User: Which two sequences are we discussing?

Expert: The target is proteasome assembly chaperone 4 from Babesia, possibly just one domain of it.
Target: MEVHKASFSVYDKTLNVMSVELKSGVYIWVGDESLTFQDLHCGFPNTTIQGEDTLGTTLIGDLDAISSDISKALAKKLNIPVFLSLNYDETDCTVQSVLQQELMDTIINMYPQYVKT
The binder is a 69-residue minibinder.
Starting design: NNYPEVKNSGSIKTEFIDDDGSSEPTADLEASLDDDGMLTLYIKLYYYNKKSDQSYRFDITLSFRLDFN

The two are predicted to dock like this:
Amino acid sequence: MEVHKASFSVYDKTLNVMSVELKSGVYIWVGDESLTFQDLHCGFPNTTIQGEDTLGTTLIGDLDAISSDISKALAKKLNIPVFLSLNYDETDCTVQSVLQQELMDTIINMYPQYVKT
Amino acid sequence: NNYPEVKNSGSIKTEFIDDDGSSEPTADLEASLDDDGMLTLYIKLYYYNKKSDQSYRFDITLSFRLDFN
């Protein structure tokens, strides 16, 4: 099993990314050096003709967590199921927006073979 | 690192993703993370969305070390 590794920065904070490919989809862990696990959200691609809606579910953590939105956005972009654990507590909307952008870019660069144009 | 082992089994309440409540997920979950950074996940998930008539089924067992050196 190959483990993909990356990191990105949100202002002064560096977050680490580790990801593995599943039979159908990917698992992504995001966190810092304290090595925590507190969150698990799943996004799915929607392939219907009218498929503008995002699909997903929360398995562990808050239903309103930003990782819910990120997992759905990644699943849509990569057209595969995405299981995301985001282990970083942030409530500032501006910081969350930067985090989402940087994480999306990081994963797209990690799995360019899945990205749809 | 003070975060405890997380274990879940049985059905879990999950977020419905569309506005009319068409998704009906069920899951059995086990997760653990030890002091050495070994993450172990067991995920048995069934997800069905009535609006899109799409379903997903997973039976995942994975284990790897969180190591960034």

User: What does the site look like?

Expert: It is mostly greasy. Target strands offer Met18, Val20, Tyr27, Trp29, Leu40, Leu59, Ile60 and Phe83, and nearby loops add Leu35, Phe37, Phe44 and Pro45. Charged Lys5 and Asp89 lie toward the edges. The starting binder covers this with four strands and a C-terminal tail. Everything here, structures and outcomes alike, is a model's prediction; nothing was measured at the bench.

User: The first trial makes p.Lys13Gln in strand 1 and p.Ile43Phe in strand 3. Is binding to the target preserved, improved, or reduced?

Expert: Reduced, and by a large margin in the prediction, so the starting sequence remains the working design. Binder Ile43 sits against target Leu40 and Phe83; Phe43 keeps Phe83 but swaps Leu40 for Leu59. Gln13 only grazes Thr57 and Thr58. Perhaps the larger ring fits poorly where isoleucine sat, though the pair was tried together.

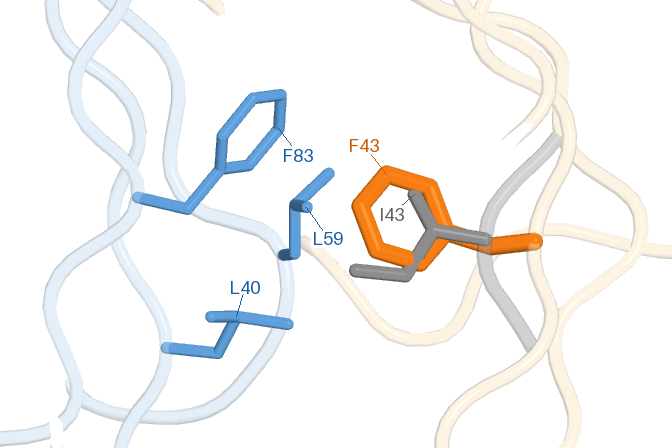
Close-up of p.Ile43Phe with target residues Leu40, Leu59 and Phe83.; old side chain gray, new one orange, target blue. Only one of the repeated predictions is pictured each time, with dashes for its possible hydrogen bonds; the discussion ignores those that don't recur across predictions.

User: Next come p.Pro25Val and p.Ala31Val, both in strand 2. Are they harmful or helpful?

Expert: Helpful, apparently: predicted binding is better, and both substitutions enter the working design. The contacts hardly change. Residue 25 still touches target Thr57, and residue 31 still touches Phe37. Valine is bulkier than alanine and suits strands better than proline, which may be the gain, but the trial can't divide the credit.

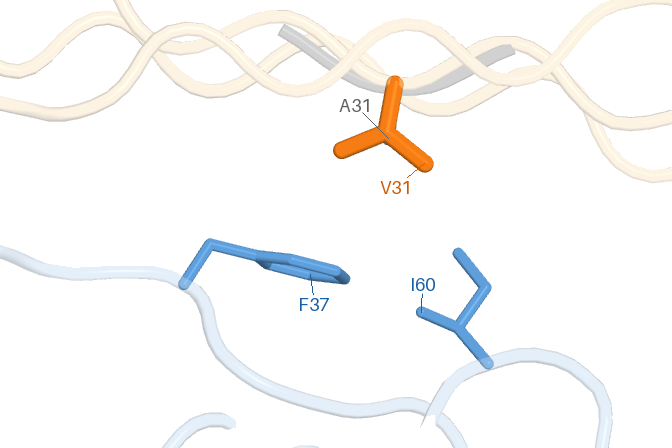
Close-up of p.Ala31Val with target residues Phe37 and Ile60.

User: Good or bad for binding: p.Phe16Lys in strand 1 with p.Tyr47Phe in strand 3?

Expert: Neither good nor bad; the prediction is about level, and the working design stays as it was. Residue 16 has no steady target contact before or after. Tyr47 lies on target Phe44, Leu55, Gly56 and Thr57, and Phe47 keeps all but Gly56. The ring seems to matter more here than its hydroxyl.

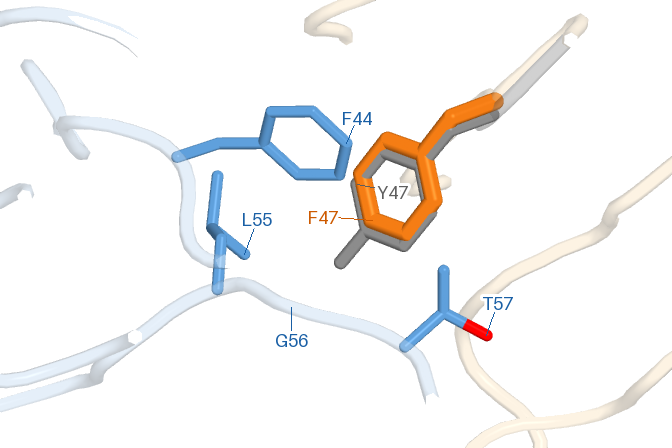
Close-up of p.Tyr47Phe with target residues Phe44, Leu55, Gly56 and Thr57.

User: For a short answer: what is the expected effect of p.Leu66Asn and p.Phe68Leu, both in the C-terminal tail?

Expert: Expected to diminish binding greatly, so neither is kept. Asn66 still reaches target Met18, Trp29 and Leu35. Phe68, however, rests on those three and Asn16, whereas Leu68 touches only Glu33, and the whole pose shifts. Losing an aromatic ring from this greasy patch is a plausible cause, though polar Asn66 may contribute.

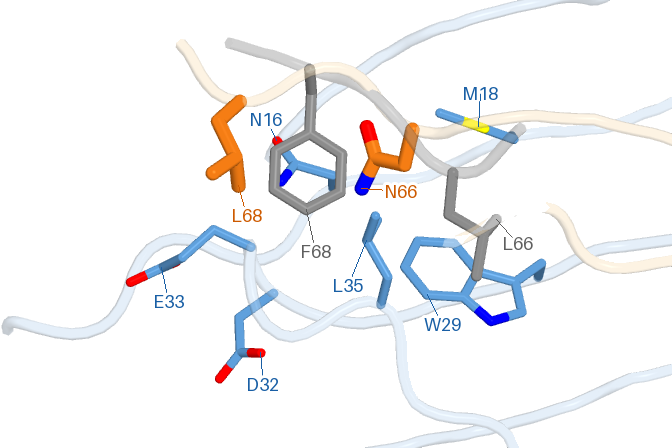
Close-up of p.Phe68Leu and p.Leu66Asn, the old binder laid onto the new pose, with target residues Asn16, Met18, Trp29, Asp32, Glu33 and Leu35.

User: I was wondering whether p.Leu33Ser in strand 2 and p.Ser52Met in a loop make this a weaker binder.

Expert: Yes, a weaker binder by prediction, and the working design is unchanged. Leu33 covers target Thr36; Ser33 holds nothing steadily. Met52 gains contact with Thr48 and Asp53, where Ser52 had only glancing ones. The likelier culprit is the small, polar serine, which gives up leucine's greasy surface, but the two were not separated.

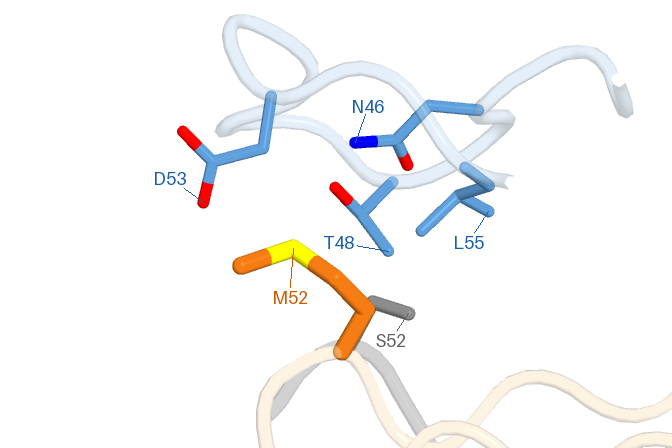
Close-up of p.Ser52Met with target residues Asn46, Thr48, Asp53 and Leu55.

User: Does the binder bind the target better with p.Leu66Thr and p.Asp67Met, again in the tail?

Expert: No, worse in the prediction, and neither is carried forward. Leu66 lies on target Met18, Trp29 and Leu35, while Thr66 keeps only Trp29. Asp67's backbone hydrogen bond to Lys5 also disappears, leaving Met67 grazing Met18. Threonine's smaller, more polar side chain probably covers this patch less well. New contacts near the binder's N-terminus don't make up for it.

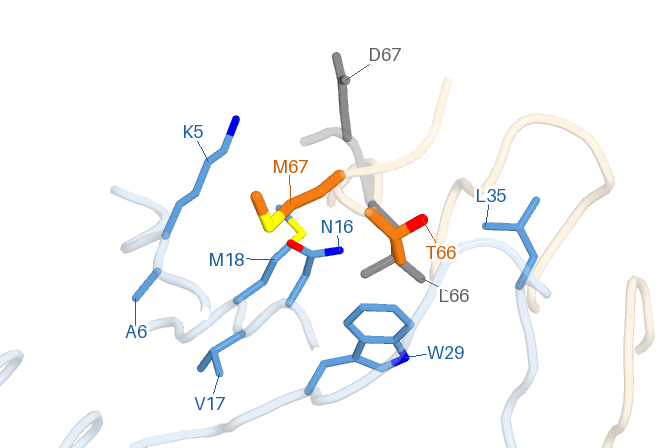
Close-up of p.Leu66Thr and p.Asp67Met with target residues Lys5, Ala6, Asn16, Val17, Met18, Trp29 and Leu35.

User: The next trial pairs p.Glu5Lys with p.Val6Leu in the N-terminal loop. Is binding preserved, improved, or reduced?

Expert: Improved, according to the prediction, and both join the working design. Glu5 had no steady contact; Lys5 of the binder reaches target Gln38 and forms a salt bridge with Asp89. Leu6 stays on Phe37 and adds a backbone-to-backbone hydrogen bond there. Reversing the charge opposite an aspartate makes sense, but the gain belongs to the pair.

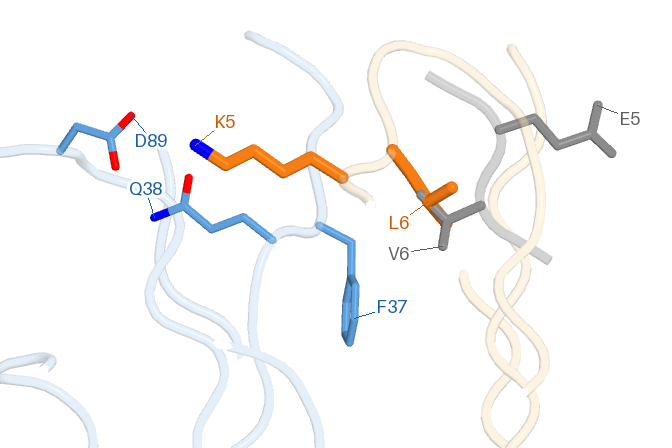
Close-up of p.Val6Leu and p.Glu5Lys, the old binder laid onto the new pose, with target residues Phe37, Gln38 and Asp89.

User: Is it harmful or helpful to make p.Lys7Phe and p.Asp35Ile, both in loops?

Expert: Harmful, apparently, and the predicted loss is large; the working design stands. Neither position had more than fleeting contact with the target, around Leu35 and Thr36, and neither newcomer gains a firm one. Some contacts made by Ile43, Tyr47 and Gln54 drop out elsewhere. These changes don't really explain so large a fall.

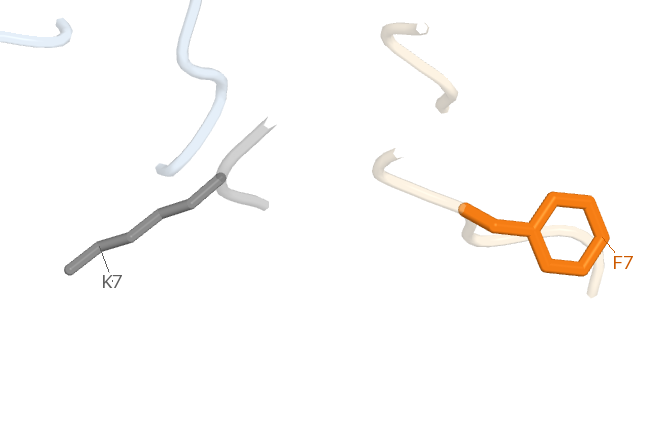
Close-up of p.Lys7Phe, the old binder laid onto the new pose, with no target residue near enough to be drawn.

User: Good or bad for binding: p.Asn8Asp in the N-terminal loop plus p.Tyr56Trp in strand 4?

Expert: Neither; the prediction is roughly even, so the working design is retained. Residue 8 keeps its backbone-to-backbone hydrogen bond with target Leu35. Tyr56 covers Phe44, Pro45 and Pro81 and bonds to Pro45's backbone. Trp56 loses that bond and Pro81 but gains Leu55. One broad aromatic seems able to stand in for another.

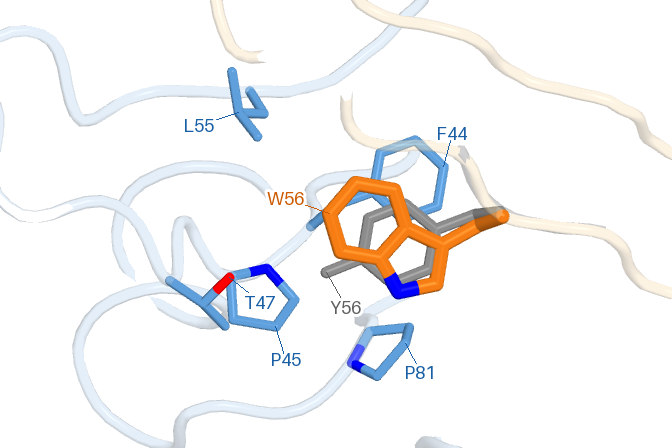
Close-up of p.Tyr56Trp with target residues Phe44, Pro45, Thr47, Leu55 and Pro81.

User: Briefly, what is the expected effect of p.Ser55Lys and p.Phe64Leu, both in strand 4?

Expert: Expected to have practically no effect, and the pair is not adopted. Residue 55 has no steady contact either way. Phe64 rests on target Val3, Met18, Val20 and Tyr27; Leu64 gives up only Val20. Leucine is still greasy, which probably suffices on this patch.

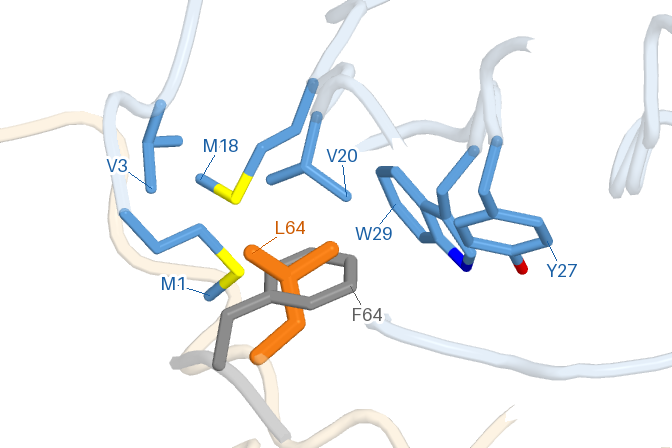
Close-up of p.Phe64Leu with target residues Met1, Val3, Met18, Val20, Tyr27 and Trp29.

User: Do p.Phe16Met in strand 1 and p.Val31Tyr in strand 2 make this a weaker binder?

Expert: Yes, much weaker in the prediction, so both are dropped. Phe16, which now lies on target Leu59, gives way to a methionine with no steady contact. Tyr31 keeps Phe37 and even adds Ile60, yet Leu6 loses its packing on Phe37. The bulky tyrosine may crowd its neighbors, though the trial doesn't isolate it.

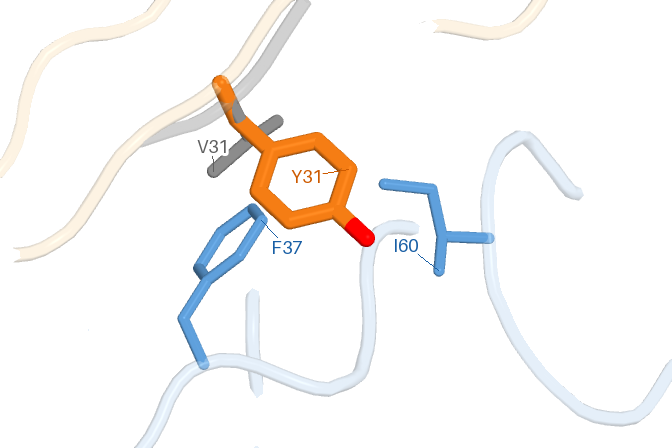
Close-up of p.Val31Tyr with target residues Phe37 and Ile60.

User: Does the binder bind better with p.Leu6Phe in the N-terminal loop and p.Phe58Tyr in strand 4?

Expert: No, worse by prediction, and the working design doesn't change. Phe6 keeps both its packing and its backbone bond with target Phe37. Tyr58 keeps Phe44, Pro81 and Phe83, and adds Ser24 with a hydrogen bond to its backbone. On contacts alone this looks like a gain, so they leave the result unexplained.

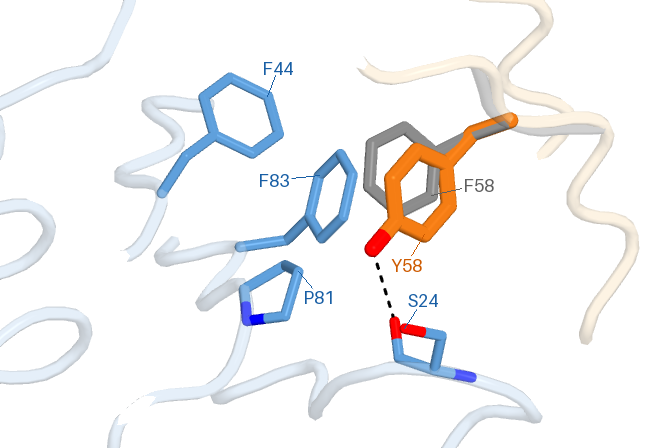
Close-up of p.Phe58Tyr with target residues Ser24, Phe44, Pro81 and Phe83.

User: With p.Leu6Phe again, now beside p.Leu29Ile in strand 2, is binding preserved, improved, or reduced?

Expert: Reduced, the prediction says, and neither is kept. Phe6 gains target Ile60 but loses the backbone bond with Phe37. Leu29 spans Leu59 and Ile60, while Ile29 holds only Leu59. Isoleucine is just as greasy but shaped differently, which may cost it that reach. Either substitution could be to blame.

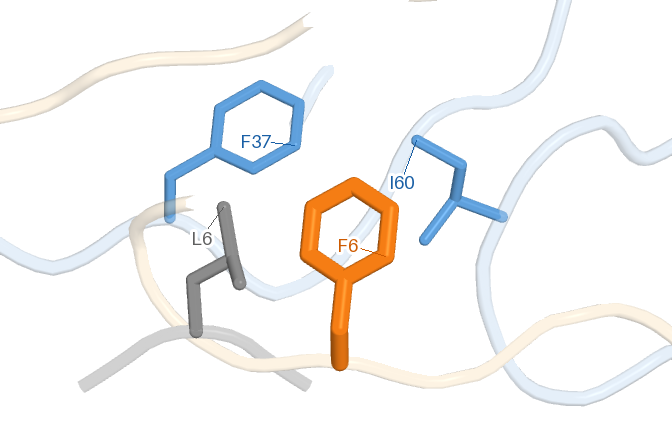
Close-up of p.Leu6Phe, the old binder laid onto the new pose, with target residues Phe37 and Ile60.

User: Are p.Leu29Ser in strand 2 and p.Phe64His in strand 4 harmful or helpful?

Expert: Harmful, apparently: predicted binding is worse, and the working design holds. Ser29 loses target Ile60, and His64 loses Val20 and Tyr27. The pose shifts too, pulling Tyr47 off Gly56 and Thr57. Both newcomers are more polar than what they replace, a likely handicap on greasy surfaces, but their shares can't be told apart.

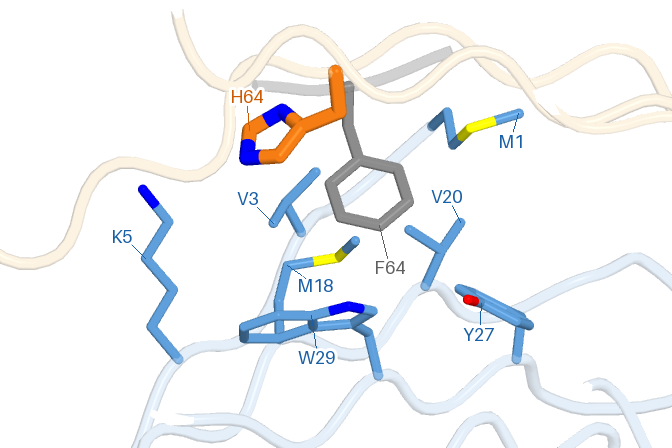
Close-up of p.Phe64His with target residues Met1, Val3, Lys5, Met18, Val20, Tyr27 and Trp29.

User: Good or bad for binding: p.Tyr3Phe in the N-terminal loop with p.Phe64Leu in strand 4?

Expert: Neither good nor bad, as predicted; the working design carries on unaltered. Tyr3 lies on target Gly61 and Asp62; Phe3 keeps Gly61 and trades Asp62 for Ile60. Leu64 again gives up only Val20. Both replacements stay hydrophobic, which probably explains the tolerance.

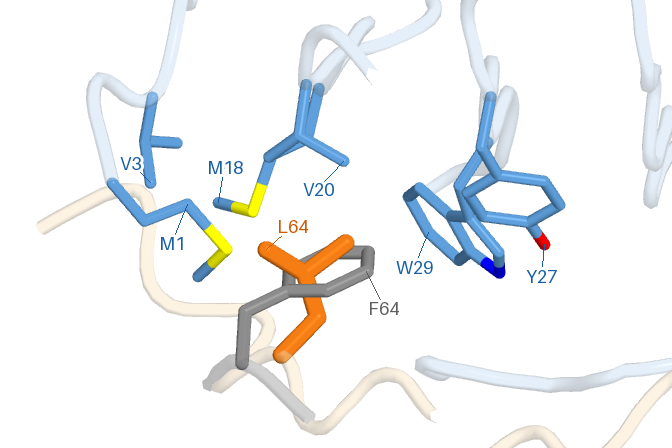
Close-up of p.Phe64Leu, here tried with p.Tyr3Phe, with target residues Met1, Val3, Met18, Val20, Tyr27 and Trp29.

User: What is the expected effect of p.Phe58Ser alongside p.Phe64Leu, both in strand 4?

Expert: Expected to diminish binding, so the pair is rejected. Phe58 fills the space by target Phe44, Pro81 and Phe83; Ser58 merely grazes the two phenylalanines. Since Phe64Leu came out level in two other pairs, the small, polar serine is the likelier cause.

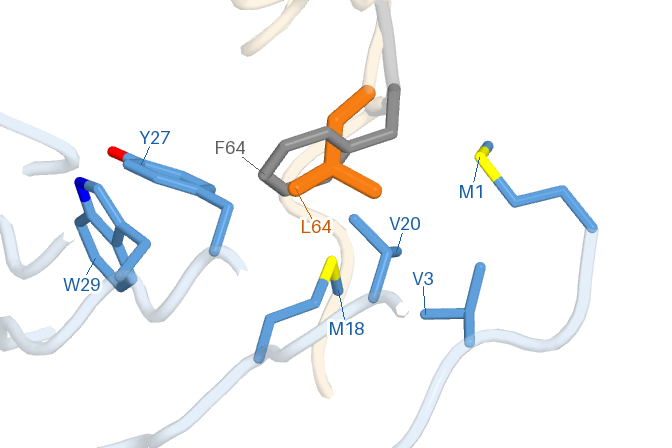
Close-up of p.Phe64Leu, here tried with p.Phe58Ser, with target residues Met1, Val3, Met18, Val20, Tyr27 and Trp29.

User: Do p.Leu39Asn in strand 3 and p.Phe68Trp in the tail make it a weaker binder?

Expert: Yes, far weaker by prediction, and neither is carried forward. Leu39 packs against target Tyr27 and Phe37; Asn39 hydrogen-bonds to Tyr27 but loses Phe37. Trp68 gains a hydrogen bond to Asn16 and touches Asp32 and Leu35, but leaves Met18. Polar asparagine in a greasy spot is a reasonable suspect, not a proven one.

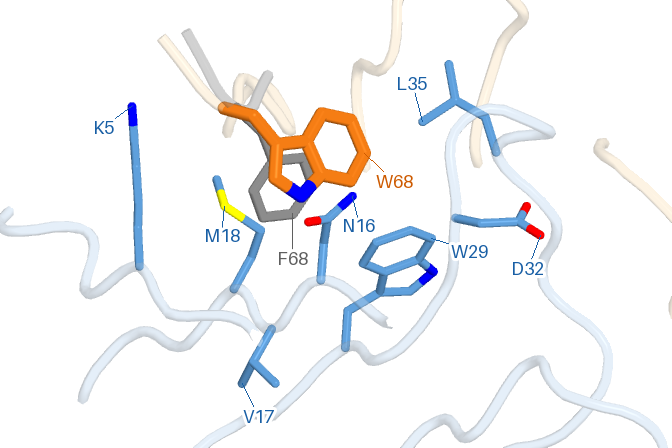
Close-up of p.Phe68Trp with target residues Lys5, Asn16, Val17, Met18, Trp29, Asp32 and Leu35.

User: Does the binder do better with p.Tyr3Phe in the N-terminal loop and p.Leu29Ala in strand 2?

Expert: No, far worse in the prediction, and the working design stays put. Phe3 keeps target Gly61 but not Asp62. Ala29 keeps Leu59 but loses Ile60, and Tyr47 lets go of Gly56 and Thr57. Because Tyr3Phe was level beside Phe64Leu, alanine's lost bulk is the likelier problem.

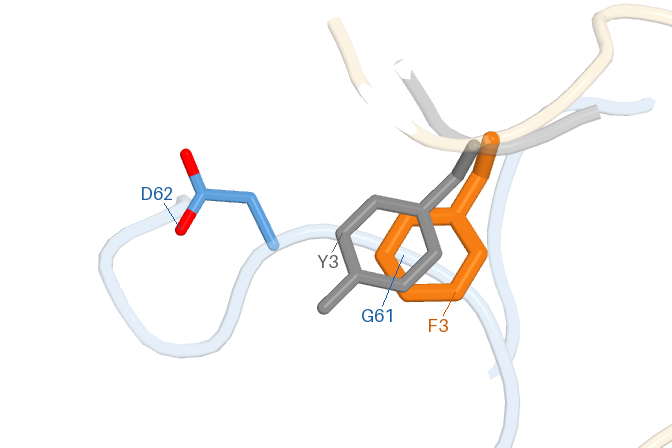
Close-up of p.Tyr3Phe with target residues Gly61 and Asp62.

User: Which design is best overall?

Expert: The one carrying p.Pro25Val, p.Ala31Val, p.Glu5Lys and p.Val6Leu, predicted to bind far better than the start.
Final design: NNYPKLKNSGSIKTEFIDDDGSSEVTADLEVSLDDDGMLTLYIKLYYYNKKSDQSYRFDITLSFRLDFN

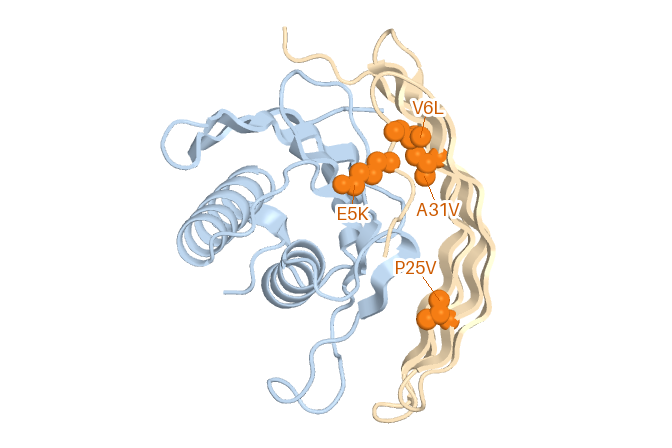
The whole final complex, target pale blue and binder pale orange, with the side chains that differ from the start as orange spheres.

User: So what does this target want from a binder?

Expert: The predictions favor a broad hydrophobic face with a few polar contacts around it. In the middle, Leu29 should stay leucine: isoleucine, serine and alanine all sat in losing pairs. Valine at 31 suits target Phe37, while tyrosine there is suspect. Leu33, Leu39 and Ile43 are also best left greasy, though each was tested only alongside another change.

In strand 4, position 58 wants phenylalanine against target Phe44, Pro81 and Phe83; serine looks poor, and tyrosine lost in a pair. Position 64 accepts leucine as well as phenylalanine, but histidine is doubtful. Positions 47 and 56 want aromatics, with some freedom over which. In the tail, Leu66 and Phe68 cover target Met18 and Trp29, and every pair that altered either one lost.

At the N-terminal edge, Lys5 facing target Asp89 and Leu6 on Phe37 are favored as a pair; phenylalanine at 6 lost in both its pairings. Avoid polar or shrunken side chains in the greasy center, and don't assume an extra contact helps. Be wary, too, of adding hydrophobics at loop positions 7 and 35, where the predicted loss was large and remains unexplained.